Student: How does a small binder grip a surface where acidic and basic side chains crowd around an aromatic ring? That is the problem at this site on a glyoxalase from Mammaliicoccus.

The target sequence is MYQLKNWDHVQLSAPKGSEDKARYFYCNQLGFKEVEKPESLRGNGGVWFNINQIDLHIGIEEEFEPLKKAHPAINVENLDDLKEHLTNEKIEFKADNRFPDANRIHLLDPFGNRLEFIEKQ

The starting binder, a helical miniprotein, is MSAEERQRKDAQFVNEVVKRFESLKREIRAFLPEAEAERAIRTLSGYLDQAAALVEAGDHSGFQTVMMAFFDERDAAHREIDARRRAQ

Computed backbone of the complex, before any changes:
Amino acid sequence: MYQLKNWDHVQLSAPKGSEDKARYFYCNQLGFKEVEKPESLRGNGGVWFNINQIDLHIGIEEEFEPLKKAHPAINVENLDDLKEHLTNEKIEFKADNRFPDANRIHLLDPFGNRLEFIEKQ
Amino acid sequence: MSAEERQRKDAQFVNEVVKRFESLKREIRAFLPEAEAERAIRTLSGYLDQAAALVEAGDHSGFQTVMMAFFDERDAAHREIDARRRAQ
């Protein structure tokens, strides 16, 4: 009997040549760390990131168009501190507190990918 | 984060971009006409020089602005390269 367990990673896309822009946003601004791609995949472009149990892949896609609705959501501890940090980094976000047991924000990465950060009560 | 930590991270980022810029310069020269390629490289190099100076001055906000301009110019160069590849 098989058993589904947990996400291994999330992949988002970006235009060709976006690797350093992704590094700035995800590493310098959000605190991810870059991880080495497997040798067999190094020629394909893109960059892989990790923070805690979150593995995020930014893949290069020709003629990339970001999706408007589909997005990953990341659990965060102390969302108010994240909001302050994003403000200091001049990253716009939108708050949504309509959930009774959670606070959350949405923002766009540099490529237009929607990201959600959520703190459950 | 302290101002010193922020300055160090900004400096490290610029240094890594400068290293990778060597590969970008080769790509630009390979796919754009010589005069156009050298103008693009001068513009991009100028932004990296400005970013390094802003890091040394401890001006994180100015550093961010200049790095966004660098990325915009890199994106424009890459779009031109792709357009020429598709035309061939």

Tutor: Its first and third helices face the site, where burying any charge costs hydration. All structures and binding changes here come from a model's assessment of each interface, not from measurement. Each round edits the binder's parent sequence, the best so far.

Student: The first round makes Phe63 to Val, Gln64 to Asn and Phe71 to Thr. Both phenylalanines rest on target Tyr24, Phe71 also meets target Asp20 and Lys21, and Gln64 hydrogen-bonds to target Glu89. What happens?

Tutor: The predicted effect is strongly negative, and no reliable pose emerges. Shortening all three side chains probably leaves the third helix with too little contact.

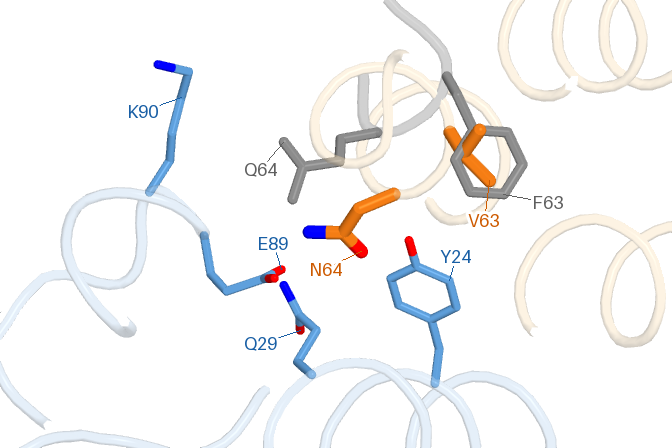
Gln64 to Asn and Phe63 to Val near target Tyr24 and Glu89, with old side chains gray, new ones orange and target residues blue. In every panel, a dashed line is a polar contact in that particular model; the text follows the consensus of the predictions, so the two can differ.

Student: What about Phe13 to Ile, Arg20 to Tyr and Asp82 to Gly? Phe13 lies against target Arg23, Tyr24 and Asn28, while Arg20 and Asp82 form salt bridges with target Asp20 and Lys16, respectively.

Tutor: The modelled interface deteriorates sharply, leaving the binder's placement uncertain. A broad ring and both charge pairs go together, so the blame cannot be divided.

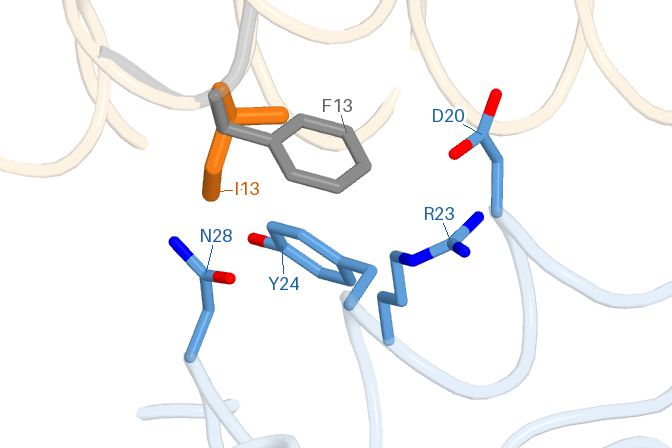
Phe13 to Ile, overlaid on the parent pose, beside target Arg23, Tyr24 and Asn28.

Student: Next come His78 to Ala and Asp82 to Ser. His78 touches target Gly17, and Asp82 pairs with target Lys16.

Tutor: This is predicted to improve binding, and both edits enter the parent sequence. The new residues only graze target Lys16. Smaller side chains may sit more easily against this loop, and an exposed salt bridge may be worth little, though the contacts don't explain the gain.

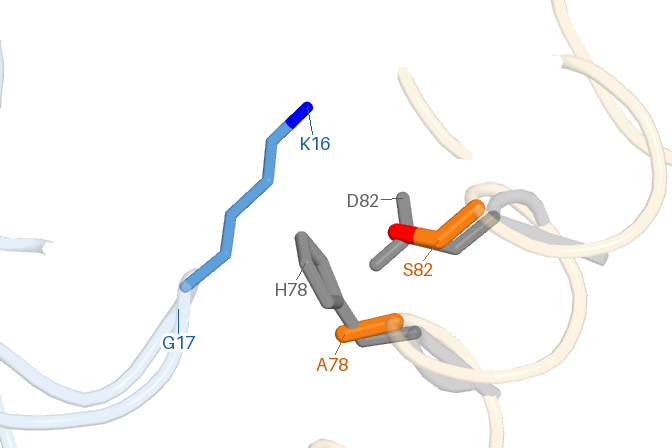
Asp82 to Ser and His78 to Ala beside target Lys16 and Gly17.

Student: And Met1 to Arg, Lys9 to Met and Ser61 to Asp? Met1 has no steady partner, Lys9's backbone hydrogen-bonds to target Asn28, and Ser61 hydrogen-bonds to target Lys90.

Tutor: The variant is expected to be a stronger binder, so all three carry forward. Arg1 bonds to target Asn28's backbone, while Met9 keeps its backbone bond and adds packing there. Asp61 forms a salt bridge with target Lys90, and Gln64 gains a hydrogen bond to target Tyr24. Any of these could contribute.

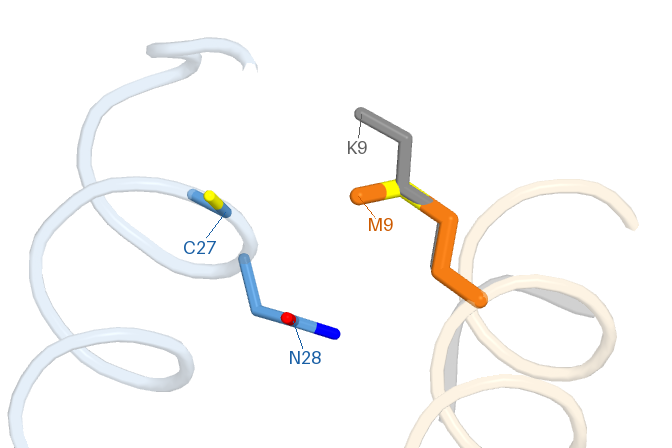
Lys9 to Met beside target Cys27 and Asn28.

Student: How do Glu27 to Lys and Phe71 to Trp fare? Glu27 now pairs with target Lys16, and Phe71 spans target Asp20, Lys21 and Tyr24.

Tutor: They are predicted to destabilize the complex. Lys27 puts positive charge near target Lys16, Trp71 misses target Asp20, and binder Met68 leaves target Tyr24. Repulsion or the larger ring's fit could be responsible.

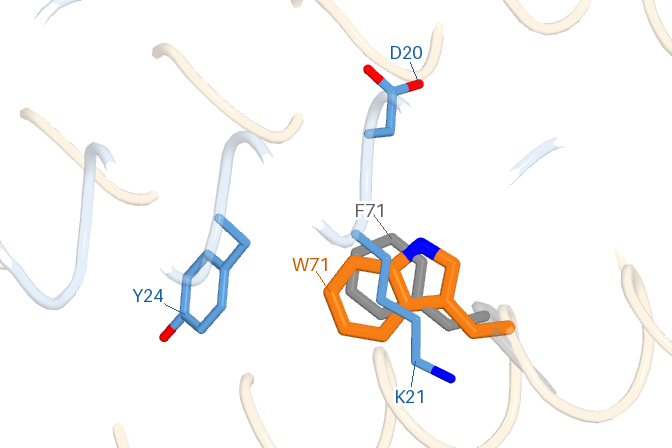
Phe71 to Trp against target Asp20, Lys21 and Tyr24.

Student: Suppose the same positions, with the same partners, take Glu27 to Asp and Phe71 to Arg?

Tutor: Predicted binding is greatly impaired, with no trustworthy pose. Asp keeps the charge but has less reach, and Arg would bring positive charge beside target Lys21 in place of a ring.

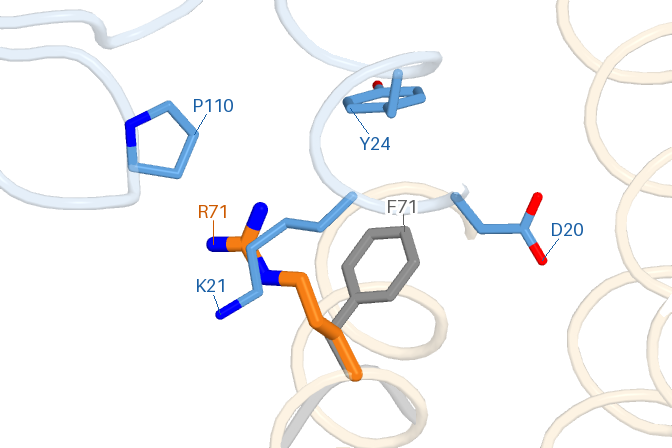
Phe71 to Arg, overlaid on the parent pose, near target Asp20, Lys21 and Tyr24.

Student: Then Arg20 to Trp with Phe71 to Asn? Arg20 pairs with target Asp20 and leans on target Arg23 despite their like charges. Phe71 touches that same aspartate.

Tutor: A much weaker binder is expected, and the model cannot place it confidently. Target Asp20 would lose both its charge partner and its aromatic neighbour, which may explain it.

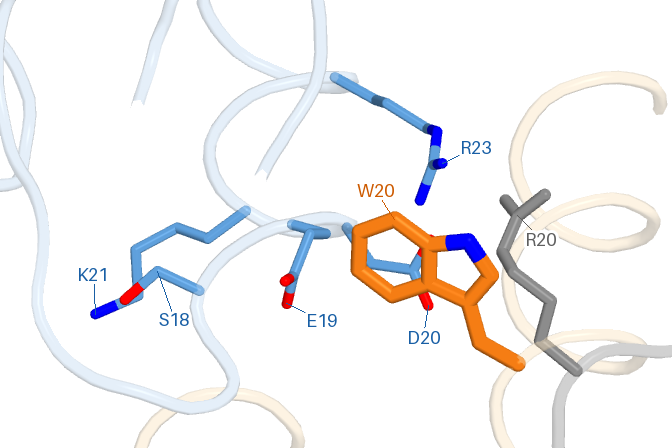
Arg20 to Trp, overlaid on the parent pose, near target Asp20 and Arg23.

Student: Consider Arg1 to Lys, Phe71 to Asn and Ala78 to Gly. Arg1 bonds to target Asn28, Phe71 covers the patch by target Tyr24, and Ala78 brushes target Lys16.

Tutor: The modelled interface deteriorates severely. Lys1 preserves the bond, but Asn71 touches only target Lys21, and Gly78 has no lasting contact. Binder Met68 and Arg74 also lose packing. I suspect the missing ring, though glycine can also loosen a helix.

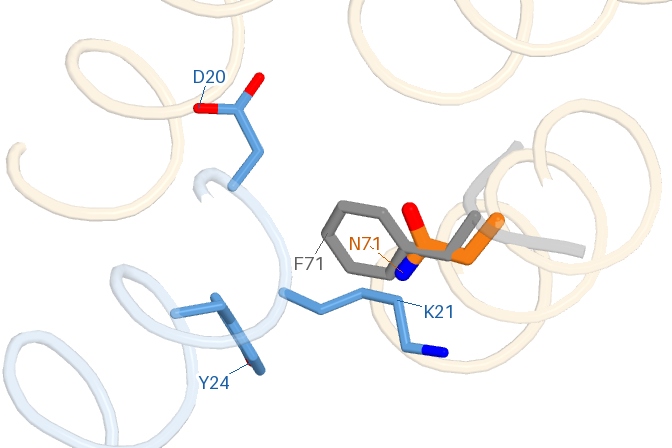
Phe71 to Asn near target Asp20, Lys21 and Tyr24.

Student: What of Phe63 to Glu, Phe71 to Tyr and Ala78 to Val? The rings both meet target Tyr24, and Ala78 sits by target Lys16.

Tutor: The predicted effect is heavily negative, with no dependable binding geometry. Tyr keeps a ring but adds a hydroxyl, Glu may be costly to bury, and Val suits helices less than Ala. This round cannot judge tyrosine alone.

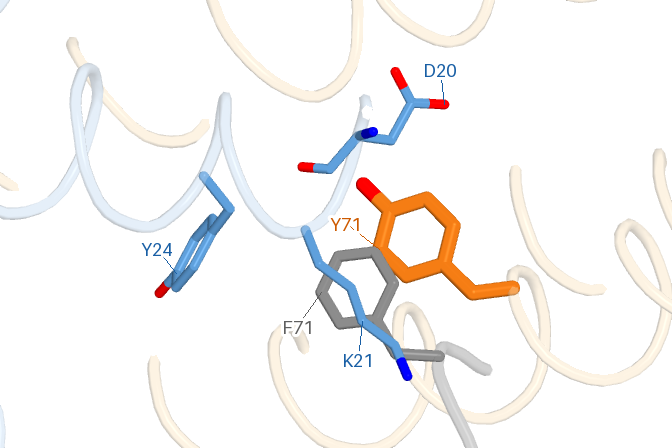
Phe71 to Tyr beside target Asp20, Lys21 and Tyr24.

Student: And Phe63 to Val with Phe71 to Glu, again changing the rings on target Tyr24?

Tutor: That is predicted to destabilize the complex greatly, and the pose is unresolved. Glu could pair with target Lys21, but it would also approach target Asp20, and neither replacement offers a flat packing face.

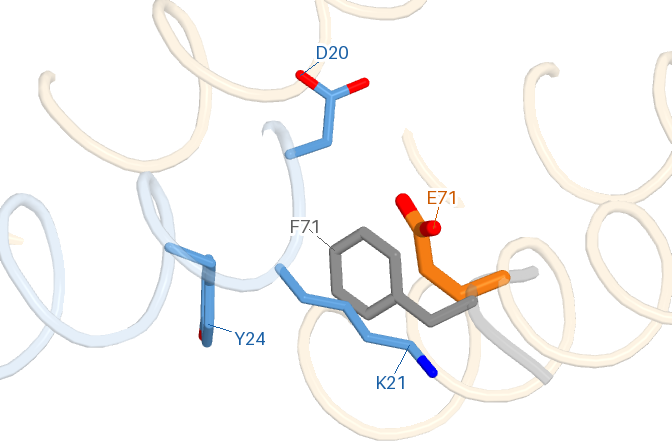
Phe71 to Glu near target Asp20, Lys21 and Tyr24.

Student: Now Phe13 to Asn and Ser82 to Ala. Phe13 packs against target Arg23, Tyr24 and Asn28, while Ser82 skims target Lys16 and Glu62.

Tutor: Binding is predicted to be badly impaired, and no convincing pose forms. Since Ser82 contributes little contact, losing Phe13's nonpolar surface seems the likelier cause.

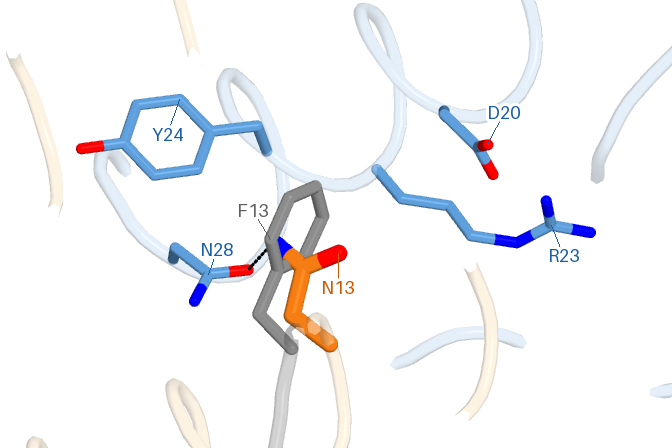
Phe13 to Asn near target Arg23, Tyr24 and Asn28.

Student: What about Arg1 to Pro and Glu36 to Ala? Arg1 bonds to target Asn28's backbone, and Glu36, on the second helix, has no regular target contact.

Tutor: The predicted effect is neutral, and the parent sequence stays. Pro1 gives up the bond and lightly touches target His85, while Ala36 remains uninvolved. That terminal hydrogen bond appears dispensable.

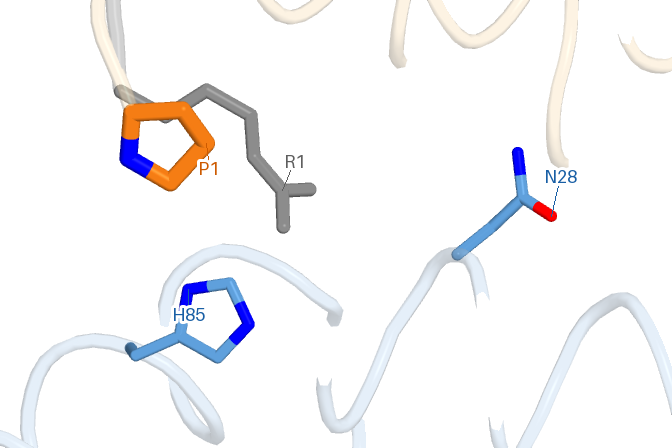
Arg1 to Pro near target Asn28 and His85.

Student: Next are Gln64 to Arg and Asp75 to Ile. Gln64 hydrogen-bonds to target Tyr24 and Glu89, and Asp75 pairs with target Lys21.

Tutor: The modelled interface improves, and both edits are kept. Arg64 lies along target Tyr24, Glu89 and Lys90, forming a salt bridge and a hydrogen bond to the backbone at Glu89. Ile75 packs against target Ser18, while binder Asp72 takes over target Lys21. Added packing and charge pairing plausibly outweigh Arg64's nearness to positive Lys90 and binder Phe63's retreat from Tyr24.

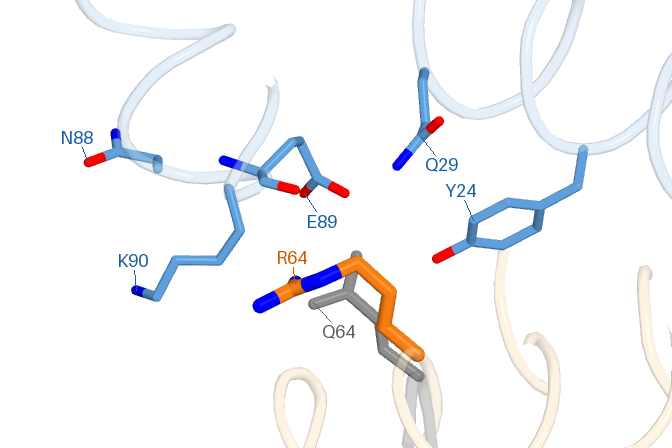
Gln64 to Arg among target Tyr24, Glu89 and Lys90.

Student: How about Phe13 to Asp and Arg74 to Ser? Phe13 still covers target Arg23, Tyr24 and Asn28, and Arg74 rests on target Gly17.

Tutor: This is expected to be a far weaker binder. Asp13 packs and hydrogen-bonds with target Asn28 but abandons Arg23 and Tyr24, and Ser74 loses steady contact. A new hydrogen bond apparently cannot replace so much packing.

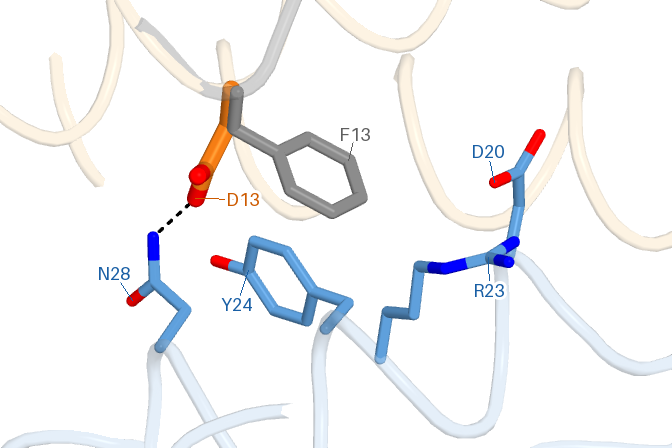
Phe13 to Asp beside target Arg23, Tyr24 and Asn28.

Student: And Phe13 to Gly with Phe71 to Glu, where each ring touches target Tyr24?

Tutor: The predicted effect is severely negative, without a credible pose. Both helices lose their aromatic contact with that tyrosine, probably undoing the centre of the interface.

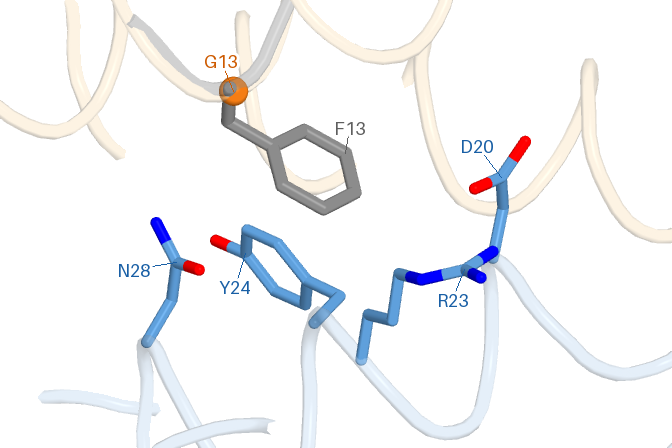
Phe13 to Gly, overlaid on the parent pose, near target Arg23, Tyr24 and Asn28.

Student: Take Arg20 to His, Phe71 to Thr and Arg86 to Glu. The arginines pair with target Asp20 and Glu62, respectively, and Phe71 spans target Asp20, Lys21 and Tyr24.

Tutor: The complex is predicted to be much less stable. His20 and Glu86 find no steady partners. Thr71 hydrogen-bonds to target Lys21 and still touches Asp20, but misses Tyr24. Binder Arg74 picks up target Asp20 and Phe63 returns to the tyrosine, seemingly too little compensation.

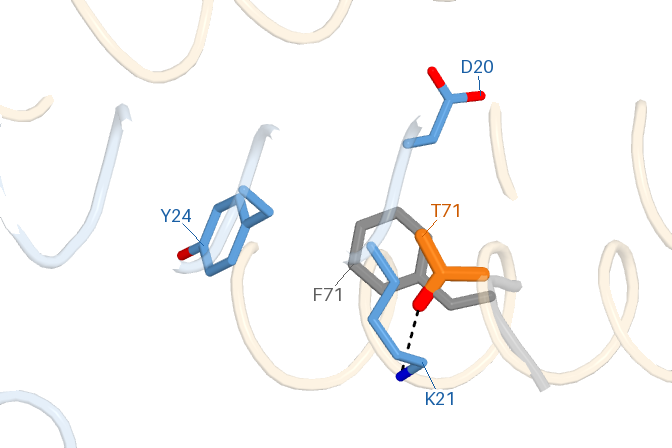
Phe71 to Thr beside target Asp20, Lys21 and Tyr24.

Student: What happens with Arg20 to Lys, Phe63 to Ile and Arg64 to Trp? Arg20 pairs with target Asp20, Phe63 just grazes target Tyr24, and Arg64 engages target Tyr24, Glu89 and Lys90.

Tutor: The modelled interface deteriorates markedly. Lys20 keeps the salt bridge but stops packing against target Arg23, Ile63 drops out of contact, and Trp64 retains only target Tyr24. Losing the hold on target Glu89 is a plausible cause, though not isolated.

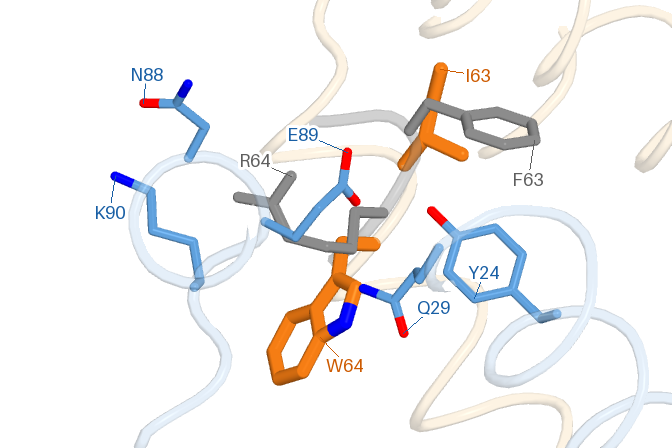
Arg64 to Trp and Phe63 to Ile near target Tyr24, Glu89 and Lys90.

Student: Which design comes out best overall?

Tutor: The parent sequence carrying Arg1, Met9, Asp61, Arg64, Ile75, Ala78 and Ser82. Its interface is confidently modelled, and it is expected to bind far more strongly than the start.

Its sequence is RSAEERQRMDAQFVNEVVKRFESLKREIRAFLPEAEAERAIRTLSGYLDQAAALVEAGDHDGFRTVMMAFFDERIAAAREISARRRAQ

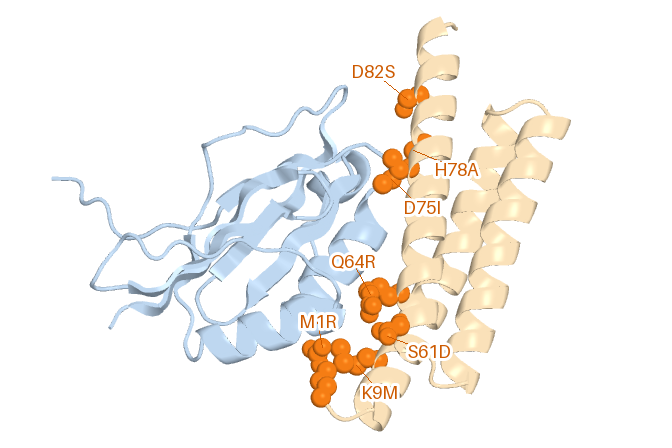
The whole final complex, with the target pale blue, the binder pale orange and side chains that differ from the start as orange spheres.

Student: So what does this target want from a binder?

Tutor: The predictions favor a nonpolar centre on target Tyr24, supplied by binder Phe13, Phe71 and Met68. Around it they favor long positive side chains facing the target's acids: Arg20 at Asp20 and Arg64 at Glu89, with Arg86 reaching Glu62. Binder Asp72 balances target Lys21.

At the edges, they favor nonpolar Met9 and Ile75 against target Asn28 and Ser18, and small residues at binder positions 78 and 82 beside target Lys16. Position 1 looks tolerant.

Since edits always come in groups, individual roles remain inferences. Still, every variant replacing binder Phe13, Arg20, Phe63 or Phe71 is predicted to bind more weakly. Above all, the predictions argue against trading the central rings for small or charged side chains.